Reading a minibinder interface on a DUF904 protein

The starting design is an 81-residue minibinder that lays its second and third helices, and the loop between them, against the helices of a bacterial DUF904 domain-containing protein.

Target sequence: MEKSLGTIISRLAQTNIALWHEEDKARLEDDHIVARAKRRIDTLNQQRNDLIEQVDELIIHLSAGDAAQGTTSSES

Starting design: SREALVARVAAVAGPEFGEAVGDGIDIYYDAMAEAARAEAEEDPKGDVDYSPEEVEAFIQAQIKELVDAIVSILEAYKRAQ

This is the structural model for those sequences.
């Protein structure tokens, strides 16, 4: 089953919001909170990079599929 | 704005693909707004407290960054053909 652009975009949205909150936690003064936030930021950045690669691949696939499918209504 | 972002995509990849990206922008906005509400509810003590205006600005910046990346990918793809 192929992932849809909407699914990938929704996961990217969740990841970006989580990163925003964790990056702000990393600016706090409590060393324990900061250390935990930095570990979560590393994980979230890896997830974000994977999702961006999935967006890239899907955009190219959709663009190539558009050319391969051809249009049956190009005559109007 | 949404309309401007859709027009940028349509200029590169045609109006049908521009409208598809517009639908994705709507999904992206809704997902980020929901995620921001969920994060605020899970941390009600306000370790980090964002105003509604700050949340909206962040969401709009993320949408713009996504559209910029999509346009860049499409331009690179067309150049490689």
């Amino acid at each position: 089953m192929e992932k849809s652009l909407g699914t990938i975009i929704s996961r990217l949205a969740q990841t970006n919001i989580a990163l925003w909150h964790e990056e702000d936690k990393a600016r706090l003064e409590d060393d324990h909170i900061v250390a935990r936030a930095k570990r979560r930021i590393d994980t979230l950045n890896q997830q974000r990079n994977d999702l961006i690669e999935q967006v890239d691949e899907l955009i190219i696939h959709l663009s190539a599929g558009d050319a391969a499918q051809g249009t049956t209504s190009s005559e109007s | 704005s949404r309309e401007a972002l859709v027009a940028r995509v349509a200029a590169v990849a045609g109006p049908e693909f521009g409208e598809a990206v517009g639908d994705g922008i709507d999904i992206y906005y809704d997902a980020m707004a929901e995620a921001a509400r969920a994060e605020a509810e899970e941390d009600p003590k306000g370790d980090v407290d964002y105003s509604p205006e700050e949340v909206e600005a962040f969401i709009q910046a993320q949408i713009k960054e996504l559209v910029d990346a999509i346009v860049s990918i499409l331009e690179a793809y067309k150049r490689a053909q």

The binder's Tyr28, Met32 and Ala35 follow the target from Ile9 to Ile17, while its Tyr50, Val55 and Phe58 gather around target Trp20. Farther along helix 3, Ile70, Ile73, Leu74 and Tyr77 cover the target's Ile59 and Ile60. Hydrogen bonds link binder Tyr28 and Gln62 to target Asn16, and binder Tyr50 to target Asp24.

All structures and binding outcomes here are computed, not measured in a lab. Each round is compared with the baseline, the best design so far, beginning with the starting design.

Round 1. Does D43M disrupt the binder's association with the target?

Prediction: Yes, association is disrupted. Asp43, in the binder's loop, only grazes target Lys25, and with methionine the binder cannot be placed reliably. Losing a negative charge near the lysine may matter, but so faint a contact explains little. Asp43 stays.

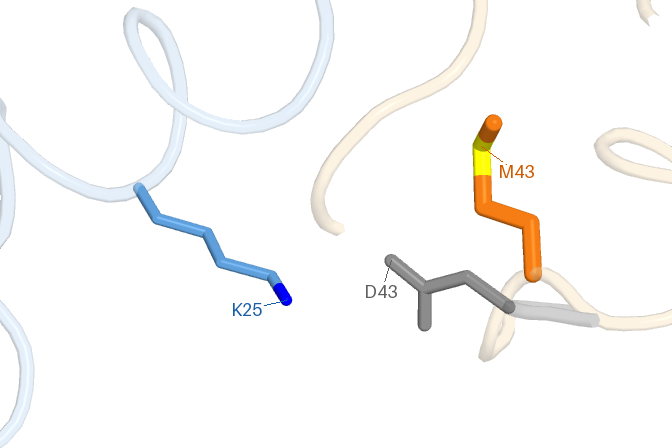
D43M near target Lys25, with the old side chain in gray, the new one in orange and the target residue in blue. These views use one predicted model apiece and draw its polar contacts as dashes; only those that persist from model to model count as bonds in the text.

Round 2. Which bin fits F58T/Y77F: stronger binder, weaker binder or no change?

Prediction: Weaker binder. On binder helix 3, Phe58 rests against target Asn16, Ile17 and Trp20, and Tyr77 against target Ile60 and Ala64. The variant has no dependable pose and is dropped. Losing a whole ring at 58 seems costlier than losing a hydroxyl at 77, though the pair cannot be separated.

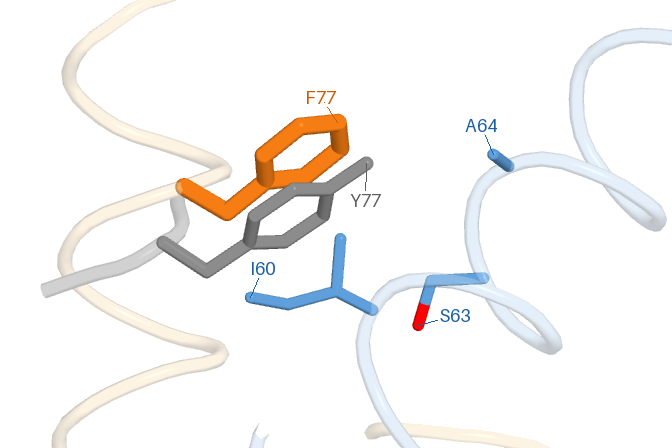
Y77F beside target Ile60, Ser63 and Ala64.

Round 3. Suppose M32F/E39D is swapped in. Would that be an upgrade for binding?

Prediction: No, a downgrade. Along binder helix 2, Met32 meets target Ala13 and Ile17, and Glu39 meets target Ile17 and His21. How the variant docks is uncertain. A rigid ring may fit less well than flexible methionine, or the shorter aspartate may lack reach. The baseline stands.

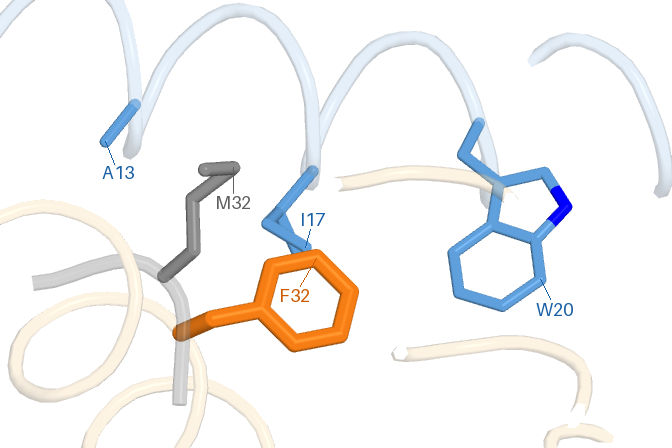
M32F with target Ala13, Ile17 and Trp20, the variant overlaid on the baseline's pose.

Round 4. Does the A35L/E65I variant outperform the baseline at binding?

Prediction: No, it underperforms. Ala35 on binder helix 2 sits against target Gln14 and Ile17, while Glu65 on helix 3 just brushes target Arg48. No clear binding arrangement emerges for the variant. Leucine could crowd a close approach between helices, and isoleucine gives up a possible charge attraction. Neither is kept.

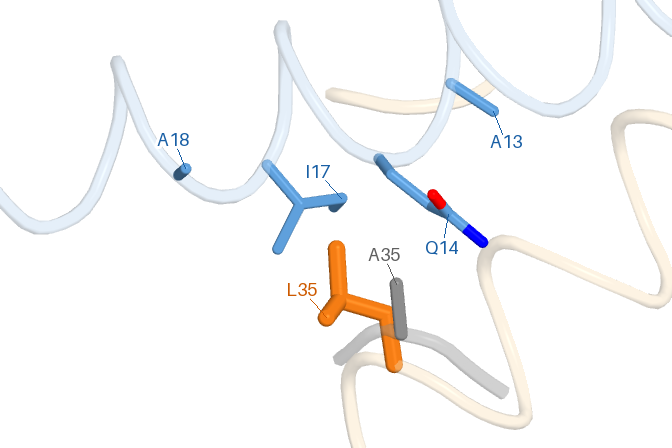
A35L with target Ala13, Gln14, Ile17 and Ala18, the variant overlaid on the baseline's pose.

Round 5. Does D68S disrupt association with the target?

Prediction: Yes, it does. Asp68 on binder helix 3 has no consistent contact with the target, and the serine variant's placement is unresolved. The contacts do not explain this result, and Asp68 remains.

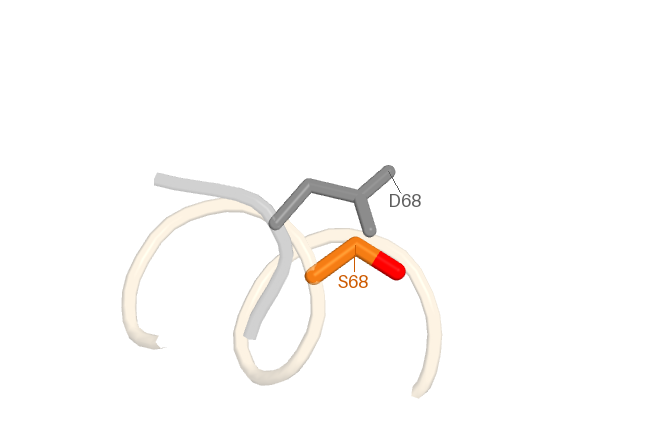
D68S, with no target residue near enough to draw.

Round 6. Does V48F/F58L belong under stronger binder, weaker binder or no change?

Prediction: Weaker binder. The binder's loop residue Val48 leans on target Asp24, and its Phe58 spans target Asn16, Ile17 and Trp20. The variant cannot be docked with confidence and is set aside. Extra bulk in the loop, the loss of a flat aromatic face at 58, or both could be responsible.

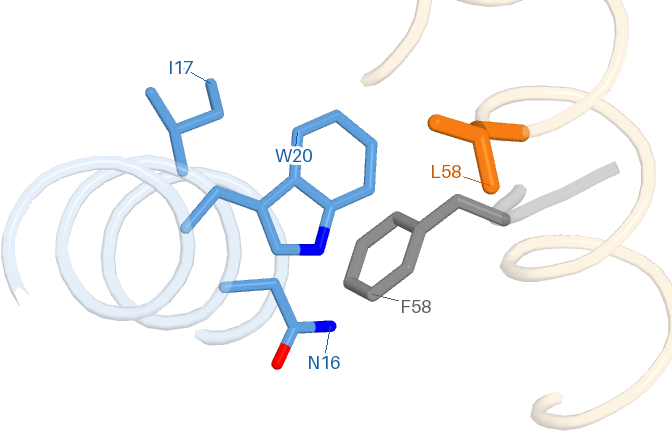
F58L beside target Asn16, Ile17 and Trp20.

Round 7. Suppose A69H goes in. Would that be an upgrade for binding?

Prediction: Yes, a large upgrade. Ala69 on binder helix 3 makes no lasting target contact, whereas histidine reaches target Ile52 and hydrogen-bonds to target Asp56. Its ring offers both a packing surface and polar nitrogens, which plausibly suits a hydrocarbon side chain next to an acid. Elsewhere, binder Ile27 gains contact with target Gly6, and binder Val48 with target His21. A69H joins the baseline.

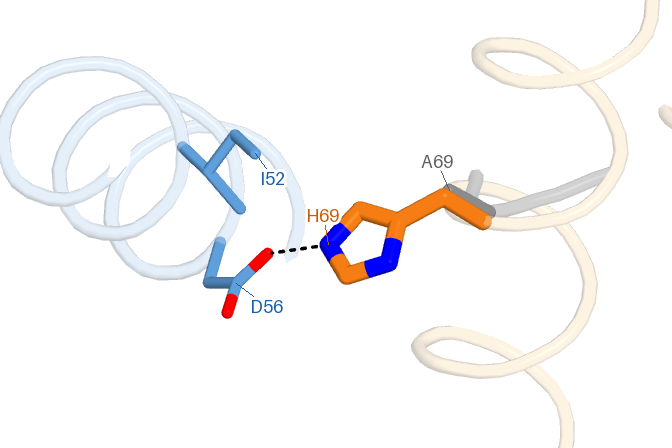
A69H beside target Ile52 and Asp56.

Round 8. Does the F58V variant outperform this baseline at binding?

Prediction: No, it underperforms by a wide margin. Valine at binder position 58 still touches target Trp20 but lets go of Asn16 and Ile17. Binder Val48 also loses target His21 and Asp24. Because this substitution comes alone, it isolates the value of Phe58, whose ring probably bridges the patch and helps seat the nearby loop. Phe58 stays.

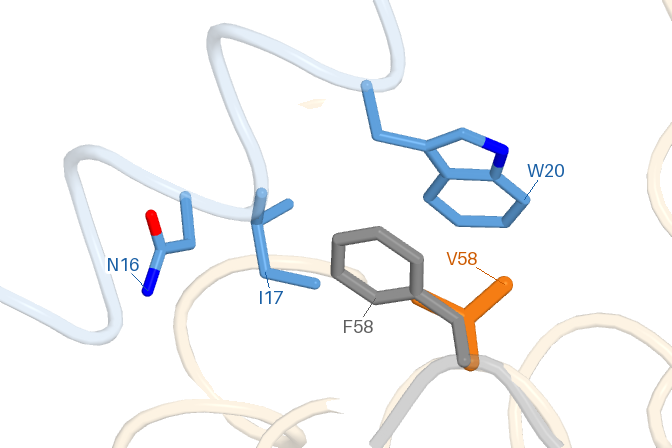
F58V beside target Asn16, Ile17 and Trp20.

Round 9. Does F58L/I70F disrupt the binder's association with the target?

Prediction: Yes, severely. Binder helix 3 loses the ring facing target Asn16, Ile17 and Trp20, and gains one where its Ile70 meets target Ile59. No trustworthy pose results. Losing Phe58 again is a likely cause, though crowding at 70 may contribute. The baseline is unchanged.

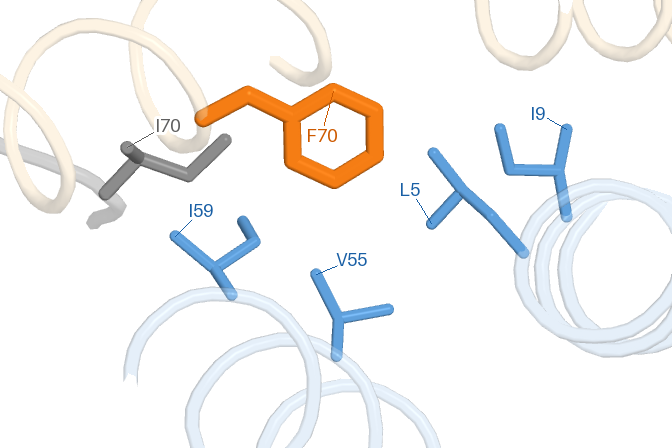
I70F among target Leu5, Ile9, Val55 and Ile59.

Round 10. Where does A31N fall: stronger binder, weaker binder or no change?

Prediction: Weaker binder. Ala31 on binder helix 2 lies against target Ser10, and asparagine keeps that contact while adding a hydrogen bond to it. However, binder Ile27, Ala35 and Val48 lose target Gly6, Gln14 and His21, respectively. The larger side chain may nudge the helices apart, costing more than the new bond returns. Ala31 is retained.

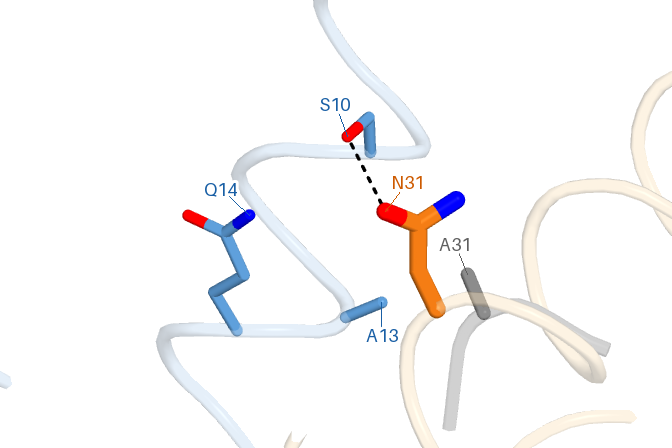
A31N beside target Ser10, Ala13 and Gln14.

Round 11. Would swapping in F58Y/Q62L be an upgrade for binding?

Prediction: No, a steep downgrade. Both residues face target Asn16 from binder helix 3, Phe58 by packing and Gln62 through a hydrogen bond. The variant's position is too uncertain to read contacts from. Leucine's side chain cannot make that bond, and tyrosine's hydroxyl may be hard to accommodate, so either could be at fault. Both are discarded.

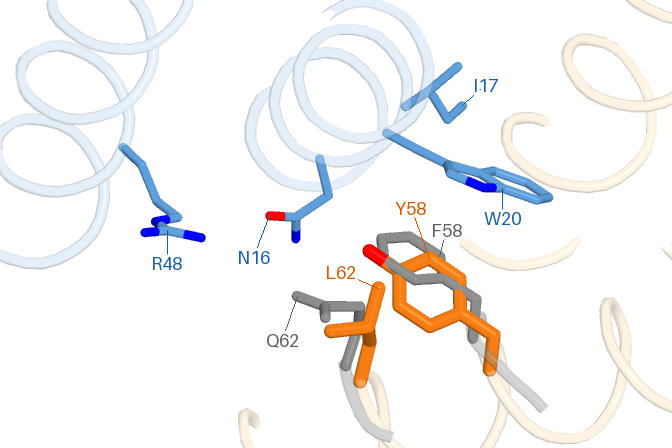
F58Y/Q62L with target Asn16, Ile17, Trp20 and Arg48.

Round 12. Does the M32F/L74H variant outperform the baseline at binding?

Prediction: No, it falls far short. Phenylalanine at binder position 32 keeps target Ile17 but trades Ala13 for Trp20. On binder helix 3, His74 touches and hydrogen-bonds to target Ser63, giving up leucine's contact with target Ile59. Binder Phe17, Ile27 and Ile73 pick up target Leu5, Ser10 and Ile59, respectively, while binder Tyr28, Ala31 and Ala35 lose target Ile9, Ser10 and Gln14. This suggests that helix 2 shifts to a poorer fit, though neither substitution can be blamed alone. The baseline holds.

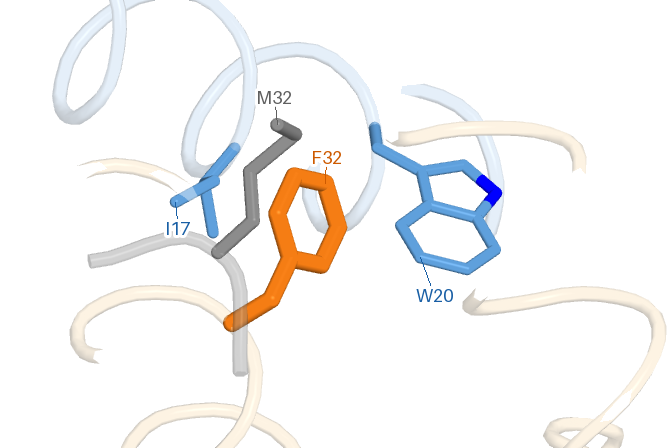
M32F with target Ile17 and Trp20, the baseline binder overlaid on the variant's pose.

Round 13. Does A35S/E54D disrupt association with the target?

Prediction: Yes, association is disrupted. Serine at binder position 35 keeps target Ile17 but loses Gln14, although binder Glu39 gains contact with that same isoleucine. Position 54 on binder helix 3 only skims target Trp20 with either acid. Together with round 4, this hints that 35 prefers a side chain both small and nonpolar, but neither round isolates it. The pair is dropped.

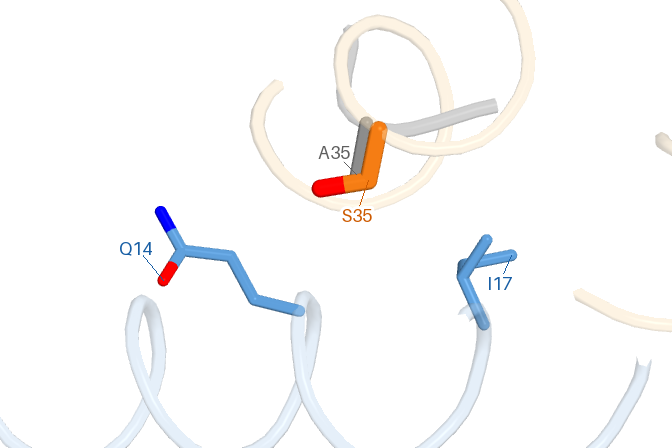
A35S beside target Gln14 and Ile17.

Round 14. Which bin takes D47A/I73V: stronger binder, weaker binder or no change?

Prediction: Weaker binder. In the binder's loop, Asp47 touches target Leu28, while alanine finds no regular partner. On helix 3, trimming Ile73 to valine preserves contact with target Ile60 but not Asp56. Binder Ile27 gains target Ser10, and binder Ala35 loses target Gln14. Both substitutions shorten a side chain, so lost reach is a reasonable explanation. Neither carries forward.

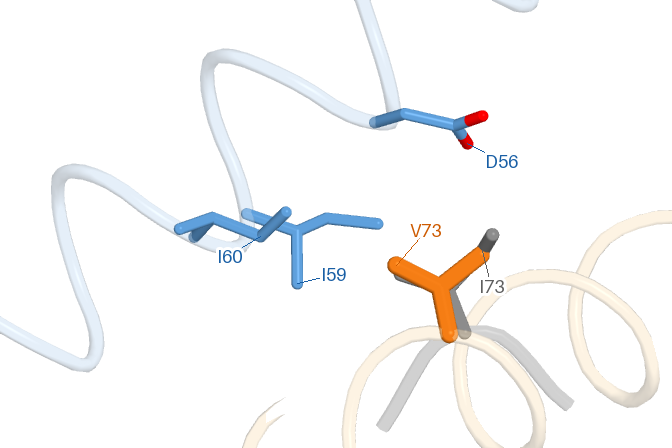
I73V beside target Asp56, Ile59 and Ile60.

Round 15. Suppose A20I/G24L is swapped in. Would that be an upgrade for binding?

Prediction: Yes, a major upgrade. On binder helix 2, Ala20 and Gly24 hardly reach target Leu5 and Ile9, respectively. The new Leu24 settles against both, while Ile20 has no persistent target contact. Leucine probably fills a hydrophobic gap, and it also favors a helix more than glycine does. The contacts point to position 24, but it is not tested alone. Both substitutions enter the baseline.

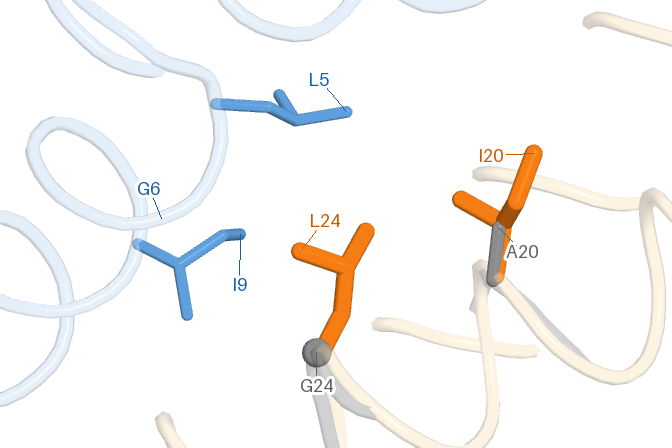
A20I/G24L with target Leu5, Gly6 and Ile9.

Round 16. Does the F17M/D47L variant outperform the baseline at binding?

Prediction: Yes, it outperforms. Phe17 on binder helix 2 touches target Ile59, Leu62 and Ser63, of which methionine keeps only Leu62. In the binder's loop, Asp47 lies against target Lys25 and Leu28, whereas leucine meets target Ile33. Binder Ile20, Ile27 and Tyr77 also gain target Leu62, Ile9 and Ser63, respectively. The nonpolar loop contact may help, as may methionine's flexibility, but their shares are unknown. Both are kept.

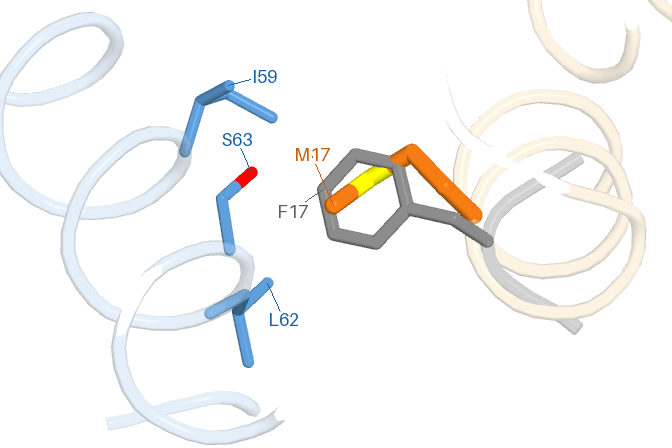
F17M beside target Ile59, Leu62 and Ser63.

The best design overall carries F17M/A20I/G24L/D47L/A69H. It is predicted to bind far better than the start, with a confidently modelled interface.

Final design: SREALVARVAAVAGPEMGEIVGDLIDIYYDAMAEAARAEAEEDPKGLVDYSPEEVEAFIQAQIKELVDHIVSILEAYKRAQ

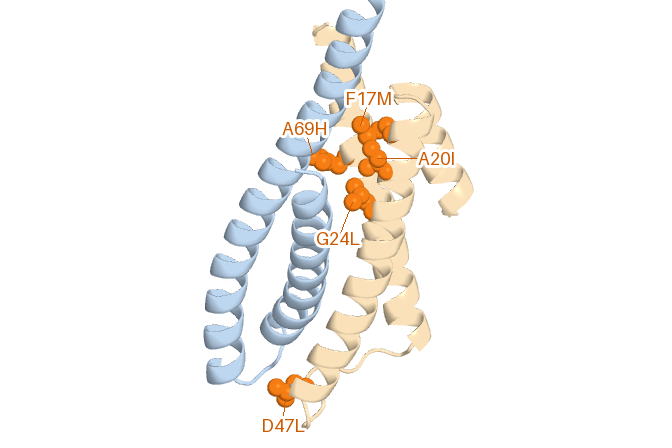
The whole final complex, with the target in pale blue, the binder in pale orange and side chains that differ from the start as orange spheres.

Against this target, the predictions favor a long nonpolar face with well-placed hydrogen bonds. The clearest evidence is for binder Phe58 across target Asn16, Ile17 and Trp20, and binder His69 against target Ile52 and Asp56. Paired substitutions support binder Leu24 on target Leu5 and Ile9, binder Met17 and Ile20 on target Leu62, and binder Leu47 on target Ile33. The favored design also keeps its hydrogen-bonding Tyr28, Tyr50 and Gln62, its flexible Met32, and its Ile70, Ile73, Leu74 and Tyr77 over the target's Ile59 and Ile60.

The predictions lean toward alanine at binder positions 31 and 35, where the helices run close. They argue against replacing Phe58 and, less directly, against a ring at 32, a shorter side chain at 73 or a polar one at 74. They also disfavor a new hydrogen bond that comes at the expense of the surrounding packing.